Engineer: The target is a TPR_REGION domain-containing protein from Ecdysozoa.

Target sequence: MEERHGRRTKSVDALKKCEHNADVLLAVAKLFWTERKIRKAREWFQRTVKIDPDFGDAWAFFYKFELLHGSQEEQDLVKKKCLQAEPRHGELWQQVSKDVENWRKRTDEILIELAEKLEIPR

Starting minibinder: SSEEEEEEEEERLRRMFRRLMRELRRQNGPMSPRRERAIARLLPLIFAGFDSEEDEAELAAILAELA

Predicted starting complex, target first:
Amino acid sequence: MEERHGRRTKSVDALKKCEHNADVLLAVAKLFWTERKIRKAREWFQRTVKIDPDFGDAWAFFYKFELLHGSQEEQDLVKKKCLQAEPRHGELWQQVSKDVENWRKRTDEILIELAEKLEIPR
Amino acid sequence: SSEEEEEEEEERLRRMFRRLMRELRRQNGPMSPRRERAIARLLPLIFAGFDSEEDEAELAAILAELA
């Protein structure tokens, strides 16, 4: 009985490292974005990065979204929260963060570069 | 009429769900039927919106099942 709490915590940590859950939430946010449902897209971007703050691709799409649709405060808030989260995962994030030319880039530099390269969902 | 509006919204939701499932299969490959059913349970929350703490609890339960 005494080790159940510790094992439950490890299971939750392992599940949070699974990219499949965050991929679903990101896809939902992108779907609302393509339907021009700006308020719902923002809500789902917020949920995605709350559930998996380590998912760099989600932060980058969220930041691009706010650059196009958000106020300056909303843009600054997403960037600030991304910097606090220091994400490490994401296929697109890692392509930028692990590129030889980008070696030692700061989180905000990676975020800005990736957000510029991303395409709006179609 | 309101019946026509509901049918158009239902068709839009079905189209959006098909696009969601297609994108997920493209990105992550085939999904188990259990995972597909869990994602389908998200559909009312996704398109009707969140009105209560019960809706947030349902989202958490679905996410736990997806894991």
């Amino acid at each position: 009985m005494e080790e159940r709490h510790g094992r439950r915590t490890k299971s939750v940590d392992a599940l949070k490292k699974c990219e499949h859950n965050a991929d679903v939430l990101l896809a939902v946010a992108k779907l609302f974005w393509t339907e021009r449902k700006i308020r719902k897209a923002r809500e789902w971007f917020q949920r995605t990065v709350k559930i998996d703050p380590d998912f760099g691709d989600a932060w980058a799409f969220f930041y691009k979204f706010e650059l196009l649709h958000g106020s300056q405060e909303e843009q600054d808030l997403v960037k600030k929260k991304c910097l606090q989260a220091e994400p490490r995962h994401g296929e697109l994030w890692q392509q930028v963060s692990k590129d030889v030319e980008n070696w030692r880039k700061r989180t905000d530099e990676i975020l800005i570069e990736l957000a510029e390269k991303l395409e709006i969902p179609r | 009429s309101s019946e026509e509006e509901e049918e158009e919204e239902e068709e839009r939701l079905r189209r959006m769900f098909r696009r969601l499932m297609r994108e997920l299969r493209r990105q992550n490959g085939p999904m188990s039927p259990r995972r597909e059913r869990a994602i389908a349970r998200l559909l009312p929350l996704i398109f009707a919106g969140f009105d209560s703490e019960e809706d947030e609890a349902e989202l958490a339960a679905i996410l736990a099942e997806l894991a």

Analyst: All structures and binding effects here are computed from modelled interfaces, not measured.

Engineer: The first step puts methionine in place of the binder's Phe50 and phenylalanine in place of Leu59. Is this a weaker or stronger partner?

Analyst: Much stronger, the predictions say, so it becomes the running best. Loop residue 50 gives up the target's Arg47 but stays against its Trp44, as does residue 59 in helix 3. A flexible chain and a ring may suit that tryptophan better this way round, though neither mutation is isolated.

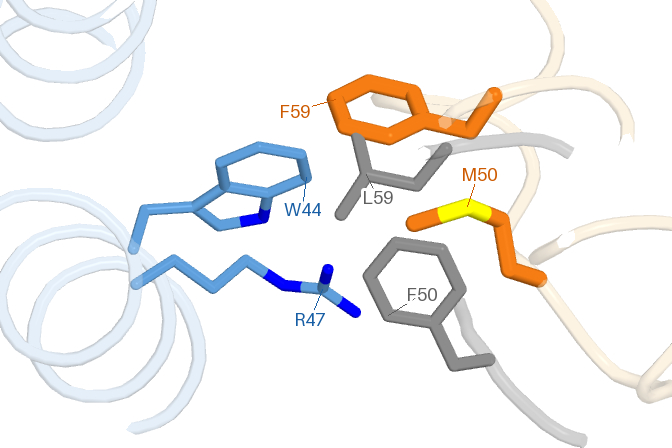
Met50 and Phe59 by target Trp44 and Arg47, with old side chains gray, new ones orange and target residues blue. These views use one predicted model apiece and draw its polar contacts as dashes; the text follows the consensus of the predictions, so the two can differ.

Engineer: With phenylalanine in place of Met16, valine in place of Leu20 and tyrosine in place of Leu66, would binding suffer?

Analyst: Yes, predicted binding suffers. In helix 1, Val20 loses the target's Ala27 and Val28, probably being too short. Phe16 trades target Glu35 for Leu31 and Phe32, which the binder's Phe47 no longer reaches. Tyr66 makes no lasting contact.

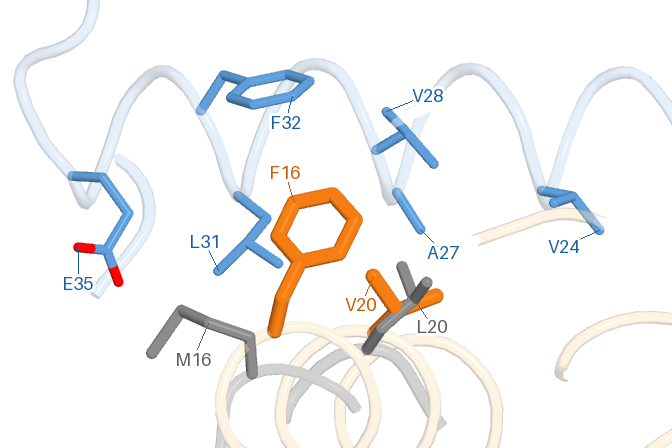
Val20 and Phe16 with target Ala27, Val28, Leu31, Phe32 and Glu35.

Engineer: Is the effect on affinity positive, negative or null for valine in place of Ile39, tryptophan in place of Ile46 and glycine in place of Ala67?

Analyst: Strongly negative in the prediction, with no reliable bound arrangement. In helix 2, Ile46 nestles among the target's Val28, Phe32 and Trp44, where tryptophan may be too bulky. The other mutations shorten side chains touching target Val24 and Lys17, and could contribute.

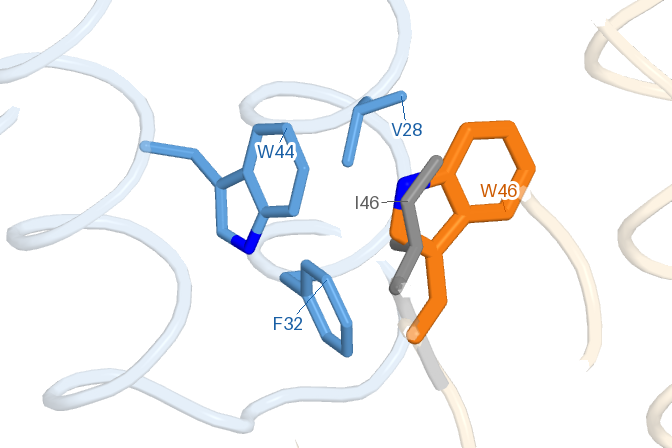
Tryptophan in place of Ile46, with target Val28, Phe32 and Trp44.

Engineer: Are glycine in place of Phe59 and alanine in place of Leu63 likely to hurt the interaction?

Analyst: Yes, they are predicted to hurt. Phe59 covers the target's Trp44 and Leu63 meets its Asn21 and Leu25, whereas the small replacements only graze the surface. The binder repositions, probably for lack of hydrophobic bulk on helix 3, and its Glu56 switches salt bridges from target Arg47 to Arg39.

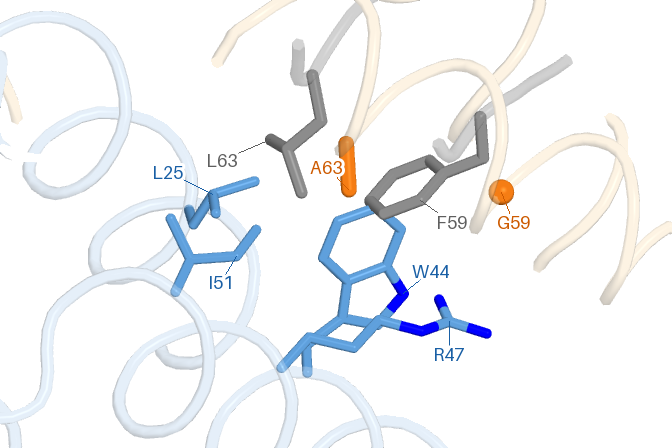
Ala63 and Gly59 with target Leu25, Trp44, Arg47 and Ile51, the old binder overlaid on the new pose.

Engineer: Describe the change in predicted affinity with glutamate in place of Gln27 and tryptophan in place of Ile46.

Analyst: Predicted affinity falls steeply, again without a trustworthy complex. The recurring Trp46 makes crowding a reasonable suspect. However, Gln27 in helix 1 hydrogen-bonds to the target's Lys30 and Asp23 backbone, and glutamate cannot donate such a bond.

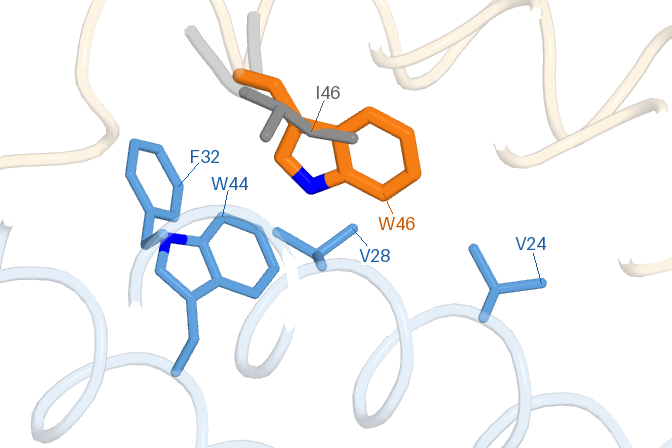
Trp46 with target Val24, Val28, Phe32 and Trp44.

Engineer: Do leucine in place of Phe47 and glutamate in place of Met50 make a weaker or stronger partner?

Analyst: Far weaker, as modelled. Helix 2 loses Phe47's contact with the target's Leu31 and Phe32, Glu50 leaves its Trp44, and the binder shifts. A smaller side chain and a charged one plausibly cover this hydrophobic patch poorly.

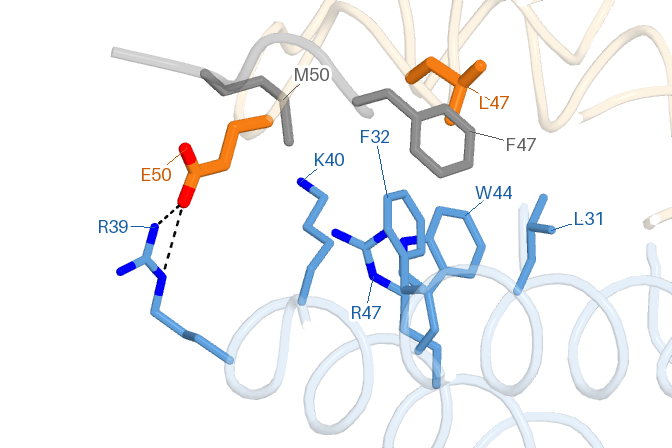
Glu50 and Leu47 with target Leu31, Phe32, Lys40 and Trp44.

Engineer: Would binding suffer with leucine in place of Arg19, phenylalanine in place of Asn28 and leucine in place of Ala38?

Analyst: Yes, it is expected to. In helix 1, Leu19 still touches the target's Leu31 but cannot keep arginine's salt bridge to Glu35 or hydrogen bond to Thr34. Phe28 loses a hydrogen bond to target Asp23, and Leu38 stays off the interface.

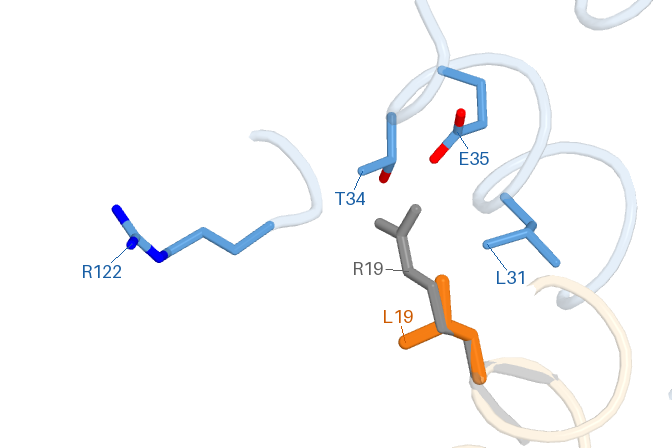
Leu19 with target Leu31, Thr34 and Glu35.

Engineer: What is the effect of isoleucine in place of Arg19, phenylalanine in place of Asn28 and asparagine in place of Ala67?

Analyst: Negative for predicted affinity. The same polar bonds disappear, along with the salt bridge from binder Glu23 to target Lys30, while Asn67 stays against target Lys17. Hydrophobic contact seems a poor substitute for those bonds.

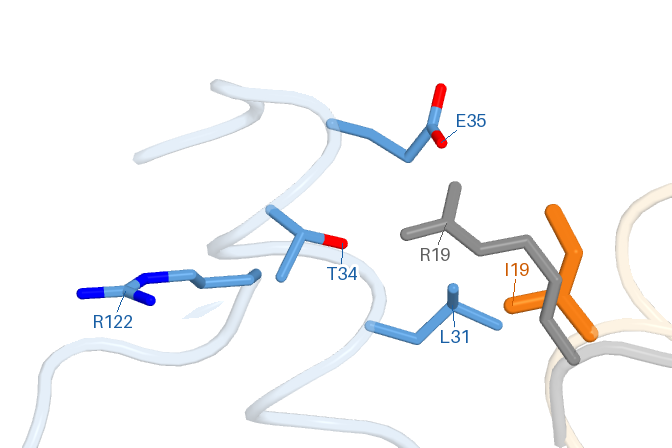
Ile19 with target Leu31, Thr34 and Glu35.

Engineer: Are methionine in place of Glu56, valine in place of Leu63 and lysine in place of Ala67 likely to hurt?

Analyst: Yes, the predicted interaction weakens. On helix 3, Met56 touches the target's Arg47 but cannot pair with its charge, and the shorter Val63 loses target Leu25 and a backbone hydrogen bond to Asn21. Either could matter. Terminal Lys67 moves from target Lys17 to His20.

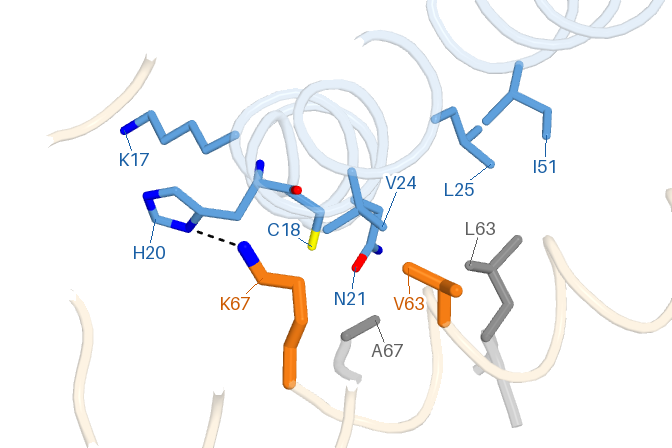
Val63 and Lys67 with target Lys17, His20, Asn21 and Leu25.

Engineer: How does predicted affinity change with alanine in place of Glu7, tyrosine in place of Ala60 and alanine in place of Glu65?

Analyst: Predicted affinity rises, and this becomes the running best. Where Ala60 on helix 3 has no lasting contact, tyrosine reaches the target's Leu15, Cys18 and Ile51 and hydrogen-bonds to its Arg47. A ring with a polar tip suits that mixed surface. Positions 7 and 65 stay off the interface, so Tyr60 is the likeliest contributor, though it is not isolated.

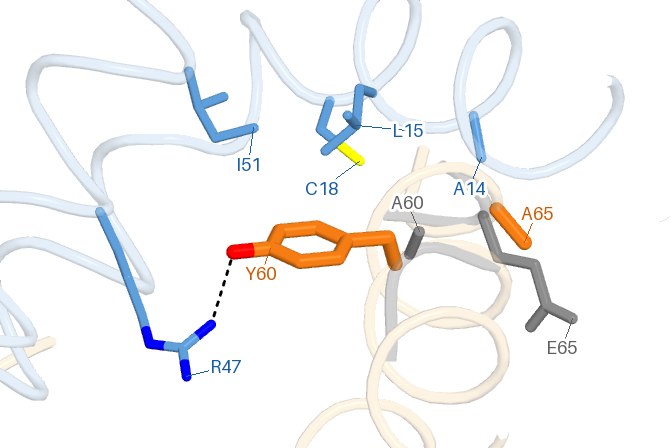
Tyr60 and Ala65 with target Leu15, Cys18, Arg47 and Ile51, the old binder overlaid on the new pose.

Engineer: Is the variant with methionine in place of Leu20, lysine in place of Glu23 and tryptophan in place of Phe47 weaker or stronger?

Analyst: Much weaker, by prediction. Lys23 forfeits the salt bridge to the target's Lys30 and may repel it. Met20 only brushes target Ala27 and Val28, and Trp47 leaves Leu31 and Phe32, so helices 1 and 2 both lose contacts.

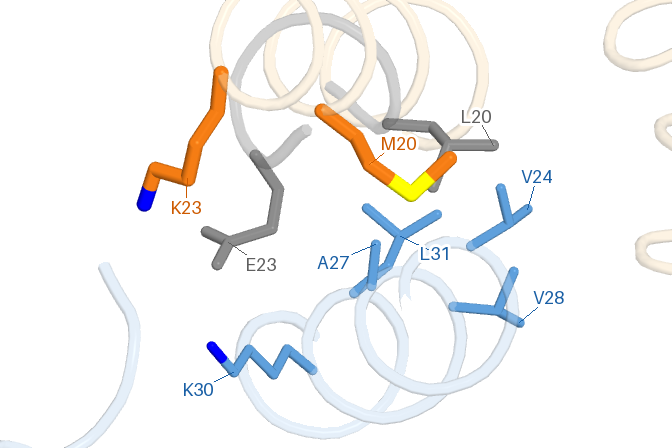
Met20 and Lys23 with target Ala27, Val28 and Lys30.

Engineer: Would binding suffer with histidine in place of Arg22, methionine in place of Leu24 and phenylalanine in place of Ile46?

Analyst: Yes, severely in the model. Phe46 keeps isoleucine's neighbours, position 22 stays off the interface, and Met24 in helix 1 trades target Ala27 for Asp23. Binder Tyr60 loses its hydrogen bond. These contacts hardly explain so large a drop, though crowding at 46 would fit the tryptophan results.

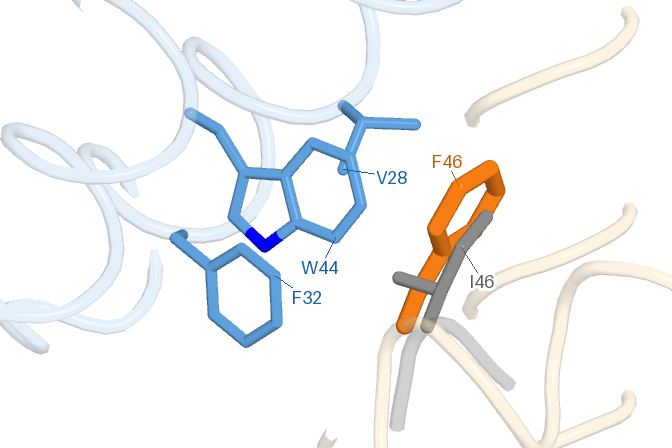
Phe46 with target Val28, Phe32 and Trp44.

Engineer: Are phenylalanine in place of Leu20, asparagine in place of Gln27 and alanine in place of Glu54 positive, negative or null for affinity?

Analyst: Negative, as computed. Phe20 keeps the target's Ala27 and Val28 and adds Leu31, but Asn27 loses target Asp23, Leu26 and Lys30, probably through shorter reach. Position 54 is not engaged either way.

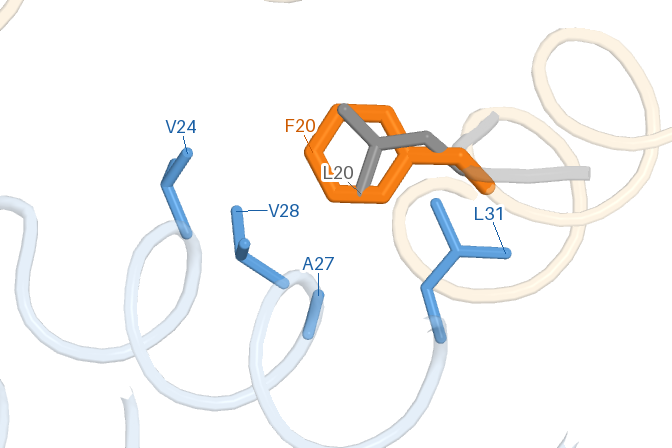
Phe20 with target Ala27, Val28 and Leu31.

Engineer: Are valine in place of Met16, arginine in place of Glu23 and glutamine in place of Tyr60 likely to hurt?

Analyst: Yes, the predicted loss is large, and the binder settles differently. Arg23 abandons the target's Lys30 for its Arg122 backbone, consistent with like charges repelling. Gln60 loses tyrosine's hydrophobic contacts, and Val16 only skims target Leu31 and Glu35.

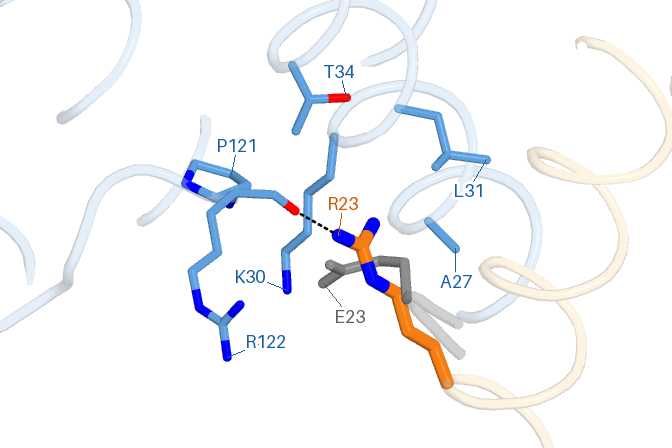
Arg23 with target Ala27, Lys30 and Arg122.

Engineer: Describe the change with leucine in place of Arg19 and tyrosine in place of Asn28.

Analyst: Predicted affinity falls. Leu19 loses the salt bridge to the target's Glu35, although binder Arg15 picks one up, and Tyr28 stays against target Asp23. Every Arg19 replacement comes with a ring at 28, so their effects cannot be separated.

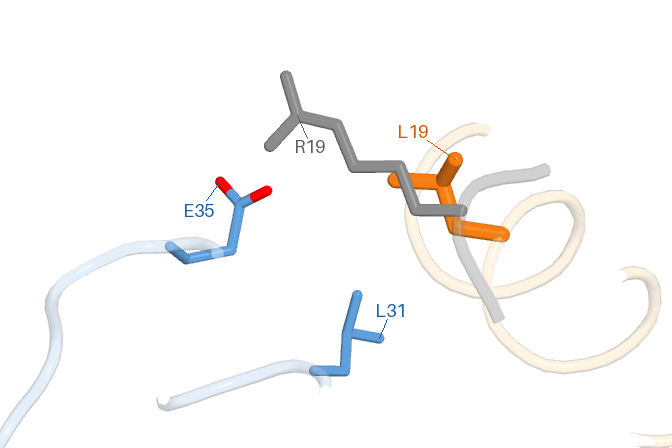
Leu19 with target Leu31 and Glu35.

Engineer: Do proline in place of Arg22, methionine in place of Tyr60 and serine in place of Ala67 make a weaker or stronger partner?

Analyst: Far weaker, the modelling suggests. Met60 keeps the target's Cys18 and Ile51 but loses Leu15 and the Arg47 hydrogen bond. Pro22 has no lasting target contact, yet may distort helix 1. Ser67 gives up a marginal touch on target Asn21.

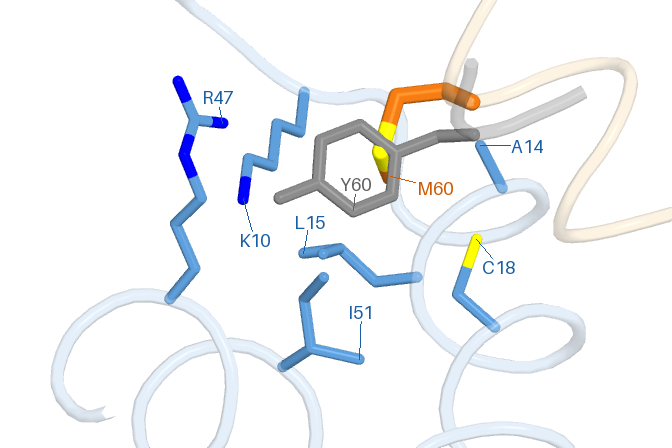
Met60 with target Leu15, Cys18, Arg47 and Ile51.

Engineer: Which design is best overall?

Analyst: The one carrying Met50 and Phe59 from the first step and Ala7, Tyr60 and Ala65 from the tenth. It is predicted to bind far better than the start, with a confidently modelled interface.

Final sequence: SSEEEEAEEEERLRRMFRRLMRELRRQNGPMSPRRERAIARLLPLIFAGMDSEEDEAEFYAILAALA

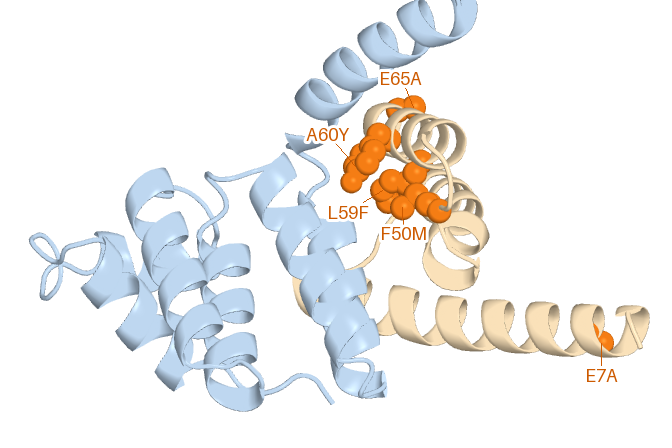
The final complex, with the target pale blue, the binder pale orange and side chains that differ from the start as orange spheres.

Engineer: What does this target want from a binder?

Analyst: The predictions favor hydrophobic side chains of matched size: binder Leu20 and Leu24 over target Val24, Ala27 and Val28; Ile46 and Phe47 around target Phe32; Met50 and Phe59 on target Trp44; and Leu63 on target Leu25. At binder position 60 they favor tyrosine, which covers target Leu15, Cys18 and Ile51 while bonding to Arg47.

Around that core they favor complementary polar groups: binder Arg19 for target Glu35, Glu23 and Gln27 for target Lys30, and Glu56 for target Arg47.

Because the mutations come in groups, the cautions are inferences. The predictions disfavor rings at binder positions 28 and 46, positive charge at 23, negative charge at 50, loss of arginine at 19, proline within helix 1 and smaller side chains at 59, 60 and 63.